Notebook on a Minibinder Designed Against Ribonuclease VapC

The target was bacterial ribonuclease VapC, possibly a single domain of it: MIILDTNVLSELIRVEADPRVVAWMDVQPRQSLATTAVTKAELLFGVERLADGKRKAALTQLVAAILERFAERVLPFTEADAASYAGIVAGRVRIGRPILPLDAQIAAIALSRGAAVATRDGDFEGCGVELINPWST

The binder was a 69-residue miniprotein, and this was the first parent sequence: DEDEEFDYLADIVLRAIRKFFPPNVSWEELQFYYYLAFQAIDNHDAEALKEIIDSISEKAGVDVYEYFQ

This is the structural model for those sequences.
Amino acid sequence: MIILDTNVLSELIRVEADPRVVAWMDVQPRQSLATTAVTKAELLFGVERLADGKRKAALTQLVAAILERFAERVLPFTEADAASYAGIVAGRVRIGRPILPLDAQIAAIALSRGAAVATRDGDFEGCGVELINPWST
Amino acid sequence: DEDEEFDYLADIVLRAIRKFFPPNVSWEELQFYYYLAFQAIDNHDAEALKEIIDSISEKAGVDVYEYFQ
Repeated sequence: MIILDTNVLSELIRVEADPRVVAWMDVQPRQSLATTAVTKAELLFGVERLADGKRKAALTQLVAAILERFAERVLPFTEADAASYAGIVAGRVRIGRPILPLDAQIAAIALSRGAAVATRDGDFEGCGVELINPWST
Repeated sequence: DEDEEFDYLADIVLRAIRKFFPPNVSWEELQFYYYLAFQAIDNHDAEALKEIIDSISEKAGVDVYEYFQ
């Protein structure tokens, strides 16, 4: 299982998405790709904050279409992830490289499930999860 | 009324891409159709929207306009 973080899915909603990311997505078995409720919230917020108009309406539909392709593979942050979250945040603070709380939740979900995280370089280093960078493959 | 037609076509194309492409197309093709739709919307190009809808109808084997009545 590969959990796609927010910056990977955000790339798909760009007008000119990086073809390396799109091609990487297409070579993955569809059932191996998941995302999180945290990423869903971030994508929905990103659209909600836009000015009303046809562009916001179109991006709302695109985000919905992308999220529907994951359906049952939008993973929640739950009580079962709490220990992983605490360990990740504390570990990053100890090395002087604090992690954003939302990224720590994504990393905790992945760590609890033994999943890799697809992301850009540096976001999830030192969290104990396998990292894949679709921009460099 | 051209504005009403444009708004109708814009809604139809986005609903059609969402309905007919998620399980059966690559991420590349999905993104490409959304890119075409965004270009047509930004340019207020109703004819481009019709062409996109016709392309979807052909690929999906349905009459998109009739489906969304």

The binder faced a patch of target helices and one loop. Greasy residues (L12, V22, M25, A58, L59, L62, A65, I66, F70) filled much of the patch, with charged ones among them: K54, R55, R30 and R69 positive, D26, E16 and E68 negative. The binder met it with helix 1, the following loop and helix 2. W27 made the broadest contact, while F38, L30 and Y34 added further contacts from helix 2. Every structure and every binding outcome below was computed from models; none has been tested at the bench.

1. Round 1 made one edit, S26T, in the loop before helix 2. S26 made only slight contact with target D26 and R69. Where S26T was made, this binder's predicted affinity was about preserved, and the parent sequence stayed. The model gave no reliable placement for T26. Serine and threonine are both small and polar, which may be why little changed.

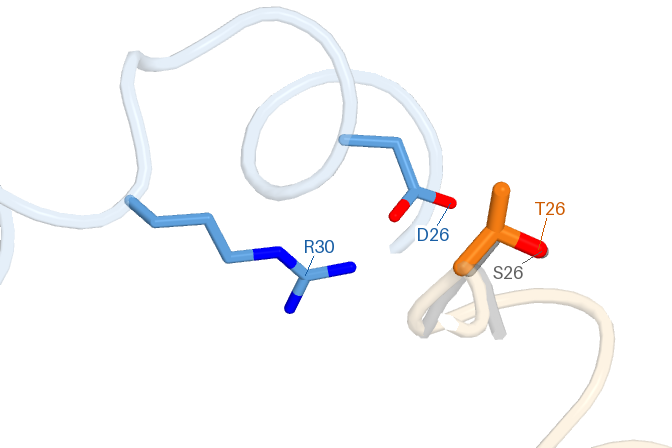
Close-up of S26T beside target D26 and R30, with the old side chain in gray, the new one in orange and the target in blue. These views use one predicted model apiece and draw its polar contacts as dashes; the text goes by what most predictions agree on, which may be fewer bonds.

2. Round 2 combined F6M, L30N, Y34L and F38A. In the parent sequence F6 lay against target K54, L30 against R69, Y34 against L62 and A65, and F38 against A58, L59 and L62. Predicted affinity following the four edits turned out lower, so none was kept. No new contacts could be read with confidence. L30N and F38A both gave up greasy surface, a plausible cost, but the round could not separate the four.

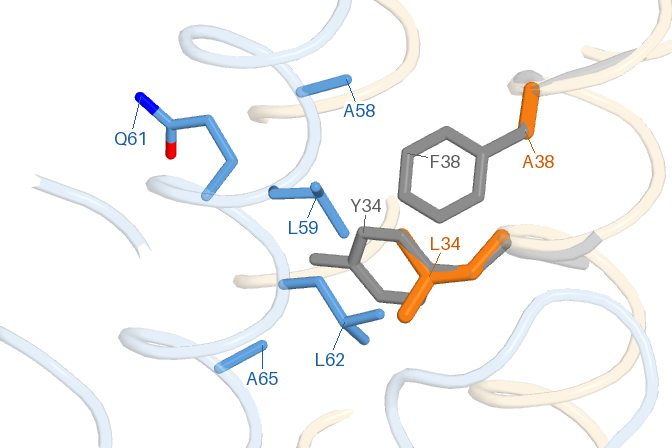
Close-up of Y34L and F38A, laid onto the earlier design's pose, with target A58, L59, Q61, L62 and A65.

3. Round 3 made R18T in helix 1. R18 hydrogen-bonded to target Q61, rested on A65 and formed a salt bridge with E68. On this prediction, R18T made binding no different to speak of, and the parent sequence stayed. T18 had no dependable placement, so the contacts did not explain how the loss of a charged side chain was tolerated.

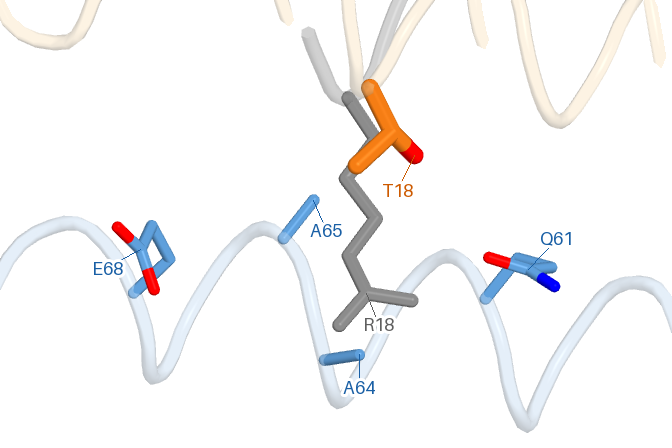
Close-up of R18T with target Q61, A64, A65 and E68.

4. Round 4 made V25L in the loop. The backbone of V25 hydrogen-bonded to target R69. Bottom line on V25L: predicted binding was roughly unaffected, and the edit was not carried forward. L25 kept the same backbone bond, and D7 now also lay against K54. Because the contact came from the backbone, a change of greasy side chain probably mattered little.

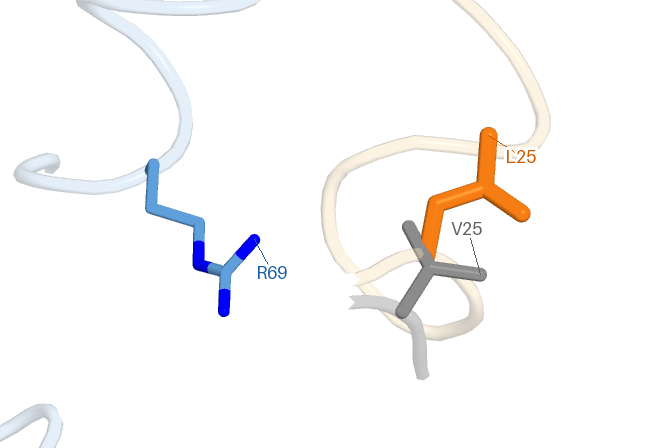
Close-up of V25L with target R69.

5. Round 5 paired R18F with I41L. R18 had its bond to target Q61, its contact with A65 and its salt bridge with E68; I41 lightly touched K54 and A58. Following the pair, the complex with the target was predicted to be about equally stable, and the parent sequence stayed. F18 moved onto A64, L41 touched what I41 had, D42 gained a salt bridge with R55, and Y34 lost A65. Greasy contact at position 18 may have offset the lost charge pairing.

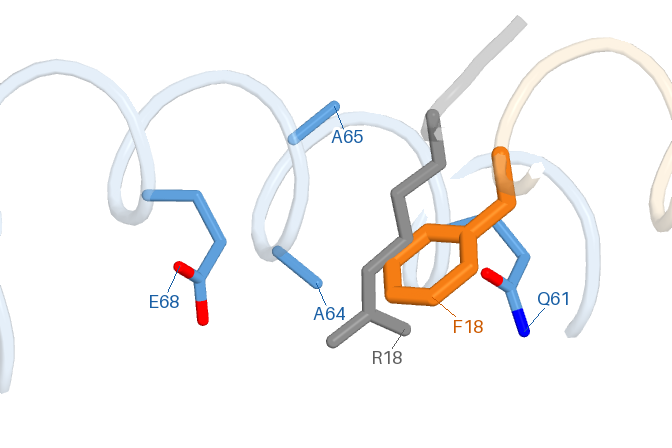
Close-up of R18F with target Q61, A64, A65 and E68.

6. Round 6 paired W27F with F38A, both in helix 2. W27 covered target L12, M25, D26, I66, R69 and F70, and its backbone hydrogen-bonded to D26; F38 lay on A58, L59 and L62. Where W27F and F38A were made, this binder's predicted affinity slipped, and both were dropped. Neither new residue had a trustworthy placement. Both edits shrank large aromatic side chains, which probably cost greasy contact, though the shares of the two stayed unknown.

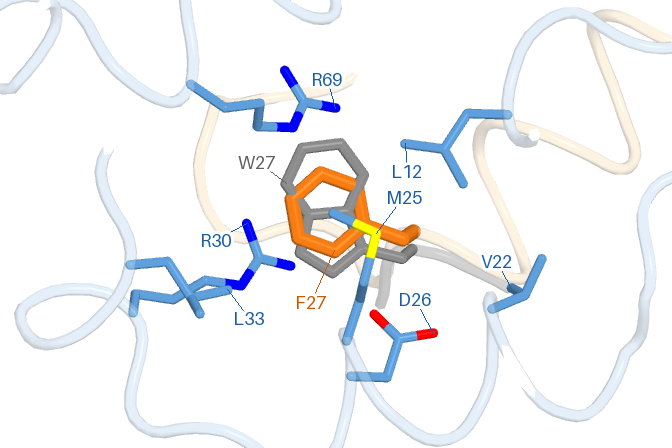
Close-up of W27F with target L12, V22, M25, D26, R30, L33 and R69.

7. Round 7 paired L14S in helix 1 with Q31S in helix 2. L14 rested on target A58, and Q31 on A17. Predicted affinity following L14S and Q31S turned out far higher, and both entered the parent sequence. S14 touched A58 and Q61, while S31 only grazed A17 and V22. D7 and A10 now met K54, and R15 met Q61; L30 lost R69 and Y34 lost A65. A small polar residue may suit the spot beside Q61, but the contacts hardly accounted for so large a gain, and the edits were not separated.

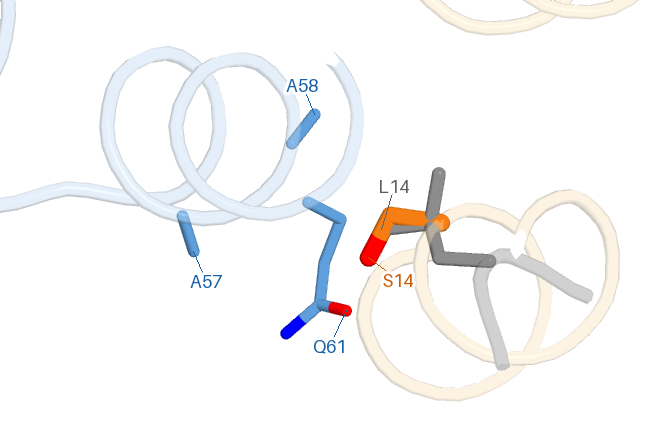
Close-up of L14S with target A57, A58 and Q61.

8. Round 8 paired V25G with E28A. V25 offered its backbone bond to target R69. E28 lay against V22 and made a backbone bond to D26, but its negative side chain sat near that same negative D26. On this prediction, V25G and E28A together made binding stronger, and both were carried forward. G25 bonded through its backbone to R30 as well as R69, and A28 kept the backbone bond to D26. Relief of like-charge repulsion is a likely contributor, though the pair was not split.

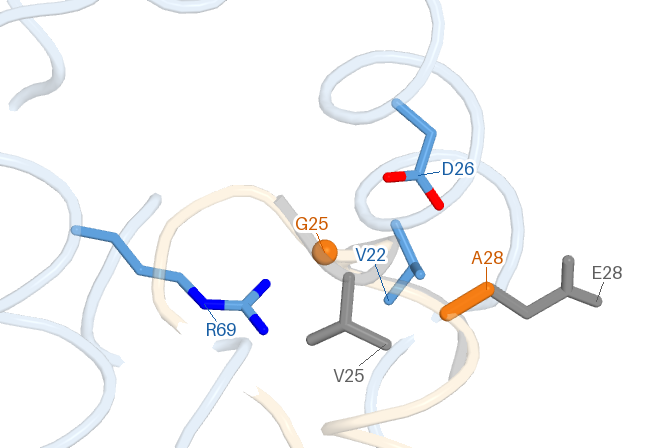
Close-up of V25G and E28A with target V22, D26 and R69.

9. Round 9 paired F21H with L30G. F21 only brushed target R69, while L30 now lay on L62, A65 and R69. Bottom line on F21H and L30G: much poorer predicted binding, and the parent sequence stayed. H21 still brushed R69, but G30 had no steady contact. S14, I17 and Y34 each picked up a contact, while A10, R15 and R18 each lost one. The missing greasy side chain at position 30 is the likelier cause, though not a proven one.

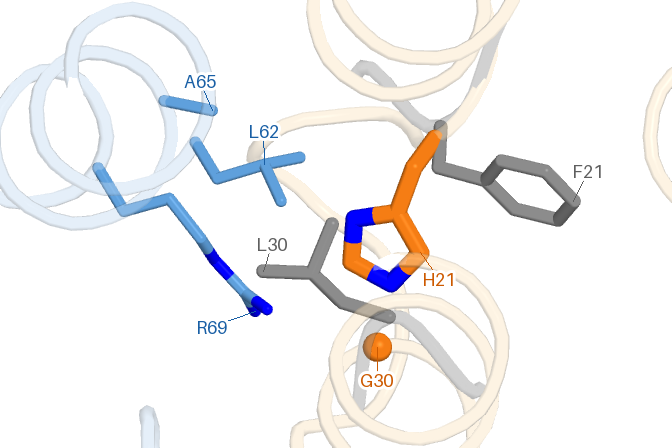
Close-up of F21H and L30G with target L62, A65 and R69.

10. Round 10 paired L30E with Y34F. Binder L30 lay on target L62, A65 and R69; Y34 lay on Q61 and L62. Following L30E and Y34F, the complex with the target was predicted to be less stable, and neither was kept. The binder shifted in its pose. E30 formed salt bridges with target R30 and R69, and F34 moved onto I13, A65 and I66. The new charge pairs perhaps did not repay the greasy contact L30 gave up, but the two edits could not be told apart.

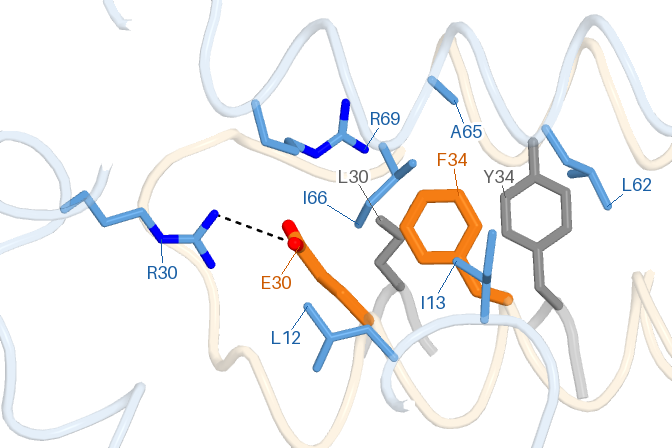
Close-up of L30E and Y34F with target L12, I13, R30, L62, A65, I66 and R69.

11. Round 11 made Y34A alone. Y34 lay on target Q61 and L62. Where Y34A was made, this binder's predicted affinity climbed, and the edit joined the parent sequence. A34 still touched L62. I17 also reached L62, F38 reached V15, and the backbone of P23 bonded to R30, while S14, R15 and R18 lost contacts with Q61. A small side chain seems to suit this position, though the mixed contacts did not show why.

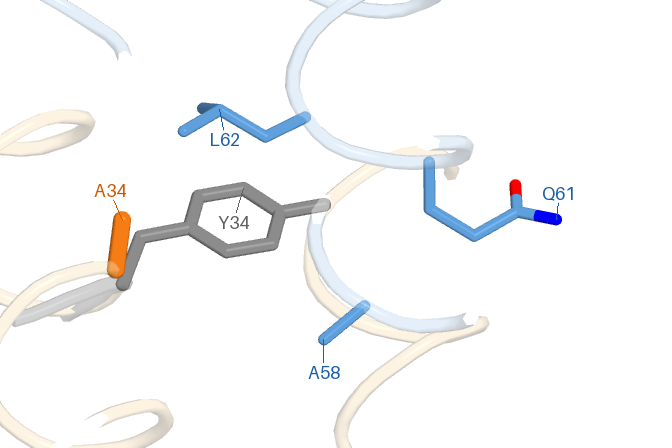
Close-up of Y34A with target A58, Q61 and L62.

12. Round 12 combined D7S, A10I, R18K and L30A. D7 and A10 lay against target K54; R18 touched Q61 and A64 and paired with E68; L30 covered L62, A65 and R69. Predicted affinity following the four edits turned out far lower, and the parent sequence stayed. None of the new residues was placed reliably. L30A cut greasy surface, one plausible cost among several that could not be separated.

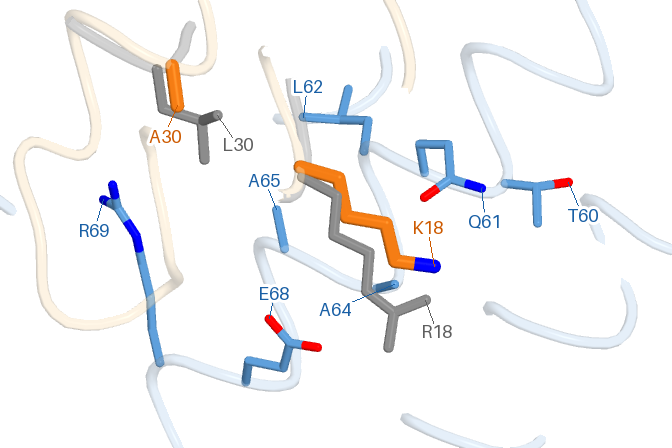
Close-up of R18K and L30A, laid onto the earlier design's pose, with target T60, Q61, L62, A64, A65, E68 and R69.

13. Round 13 made S26E alone. The backbone of S26 hydrogen-bonded to target R69. On this prediction, S26E made binding weaker, and it was dropped. E26 kept that backbone bond but pressed against D26, negative beside negative. Repulsion there is the likely reason. Elsewhere, A10 lost K54 and P23 lost R69, while S14 regained Q61.

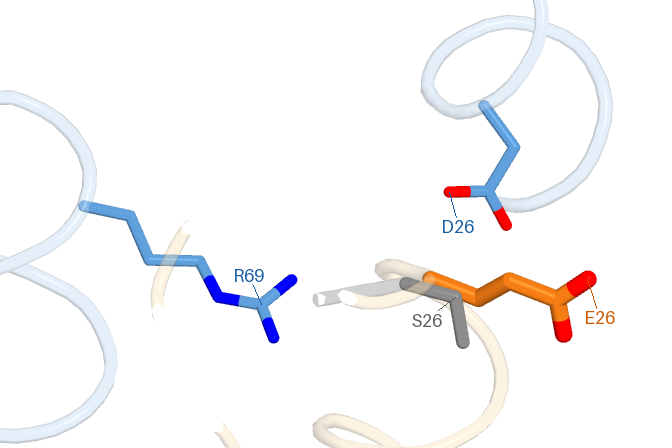
Close-up of S26E with target D26 and R69.

14. Round 14 paired A10V with Q39I. A10 lay against target K54, and Q39 only skimmed V15. Bottom line on A10V and Q39I: poorer predicted binding, and the parent sequence stayed. V10 still met K54, and I39 now rested on V15. F6 and D7 gained contacts with K54, but I17 lost L62, L30 lost A65, and P23 lost its backbone bond to R30. The contacts did not settle which edit was at fault.

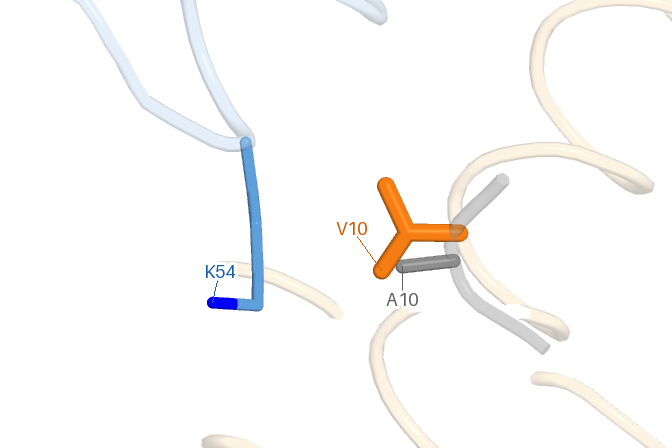
Close-up of A10V with target K54.

15. Round 15 combined A10G, R15F, L30I and S31P. A10 lay on target K54, R15 grazed Q61, L30 covered L62, A65 and R69, and S31 skimmed A17 and V22. Following these edits, the complex with the target was predicted to be less stable, and none was kept. G10 only grazed K54, F15 found no steady partner, I30 lay on L12, I66 and R69, and P31 lay on L12 and A17. D7 and D11 gained bonds with K54, but A28 lost its backbone bond to D26. The large greasy F15 left without a partner may have been one cost; the rest could not be untangled.

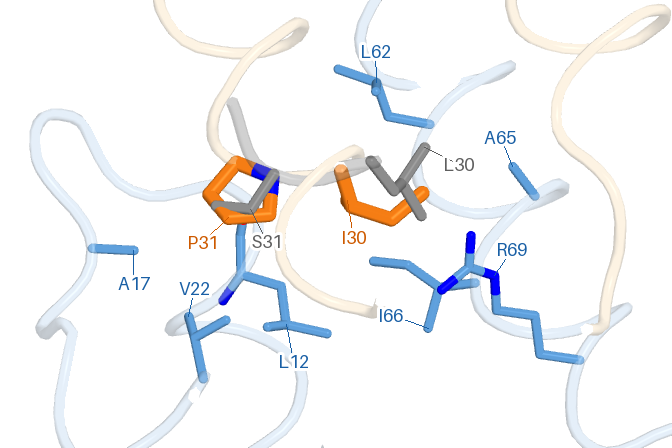
Close-up of L30I and S31P with target L12, A17, V22, L62, A65, I66 and R69.

16. Round 16 made P23W in the loop. P23 lay against target R69, and its backbone bonded to R30. Where P23W was made, this binder's predicted affinity slipped, and the edit was dropped. W23 held no steady contact. S26 lost its backbone bond to R69 and I17 lost L62, though S14 and R18 gained contacts. Tryptophan was probably too large for this spot.

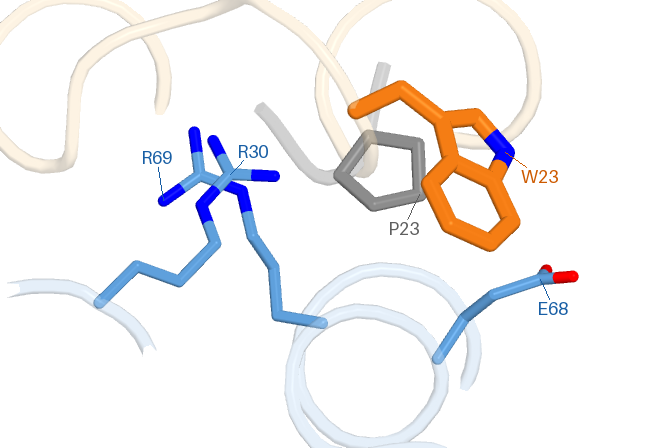
Close-up of P23W with target R30, E68 and R69.

17. Round 17 paired W27Q with A28Y. W27 still covered target L12, M25, D26, I66, R69 and F70, and both residues made backbone bonds to D26. Predicted affinity following W27Q and A28Y turned out far lower, and the parent sequence stayed. Neither new residue had a dependable placement. Polar glutamine is a poor substitute for tryptophan's broad greasy surface, a likely factor, though A28Y may have contributed.

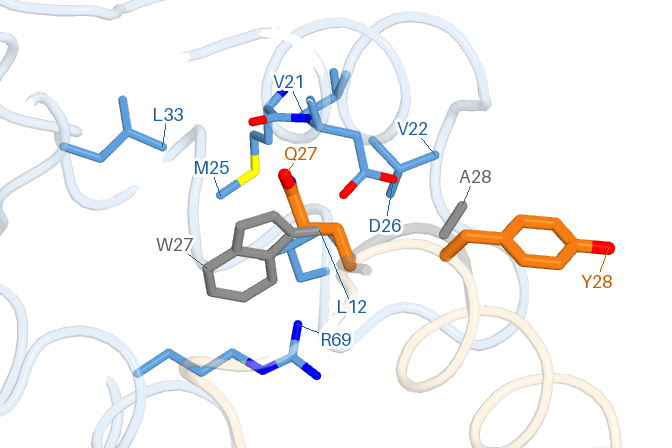
Close-up of W27Q and A28Y, laid onto the earlier design's pose, with target L12, V21, V22, M25, D26, L33 and R69.

18. Round 18 made S26T again, now in the improved parent sequence. The backbone of S26 bonded to target R69. On this prediction, S26T made binding no different to speak of, and serine stayed. T26 kept the backbone bond, while I17 lost L62 and L30 lost A65. As before, one small polar residue probably stood in for another.

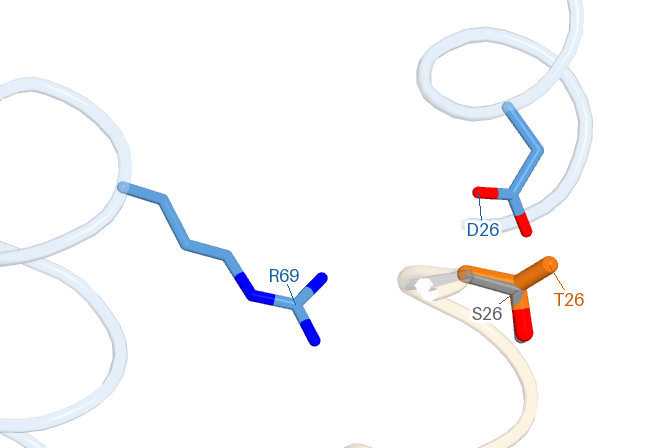
Close-up of S26T with target D26 and R69.

19. Round 19 combined D1S, N24G, Q39I and V62I. D1 and V62 had no steady target contact, N24 grazed target R30, and Q39 skimmed V15. Bottom line on the four edits: improved predicted binding, and all were carried forward. S1 and I62 still touched nothing steadily, G24 still grazed R30, and I39 rested on V15. The backbone of F21 gained a bond to R69, while P23 lost its backbone bond to R30 and L30 lost A65. Greasy contact between I39 and V15 may have helped, but Q39I had also been part of the weaker pair in round 14, so the credit remained open.

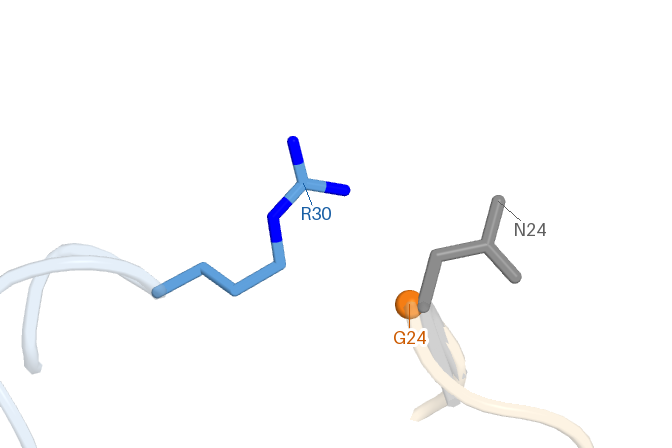
Close-up of N24G with target R30.

The run ended there, and the round 19 sequence was its overall best, predicted to bind far better than the starting design: SEDEEFDYLADIVSRAIRKFFPPGGSWAELSFYAYLAFIAIDNHDAEALKEIIDSISEKAGIDVYEYFQ

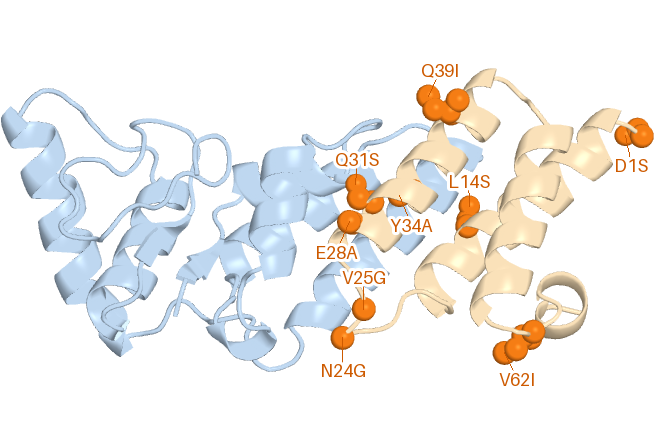
The whole final complex, with the target in pale blue, the binder in pale orange and the side chains that differ from the start as orange spheres.

What this target wants from a binder, as far as the predictions favor anything, begins with greasy side chains on helix 2. W27 covered the most ground, and both sets that replaced it lost. L30 gave way to asparagine, glycine, glutamate, alanine and isoleucine, and every set lost. F38A appeared in two losing sets. None of these losses was isolated to one residue, but together they favor keeping all three.

Small residues were favored at several places. Alanine at 34 helped on its own, whereas leucine and phenylalanine there appeared only in losing groups. Serine at 14 and 31 arrived together with the largest gain. At position 10, valine, isoleucine and glycine all came in losing groups, so alanine is the safer choice. In the loop, P23 is best kept, since tryptophan alone weakened predicted binding.

Charge needs matching to the neighbors. Near target D26, a binder should avoid acids: S26E weakened predicted binding by itself, and removing E28 accompanied a gain. Serine or threonine served about equally at 26. Acids make more sense facing K54 and R55, where D7 and D42 sit in the final model. R18 pairs with E68, yet threonine, and phenylalanine alongside I41L, cost little in the starting design, so that charge looks useful rather than proven essential.

Finally, the loop meets R69 largely through its backbone. Leucine at 25 changed little and glycine came with a gain, so preserving those backbone contacts seems to matter more than adding bulk.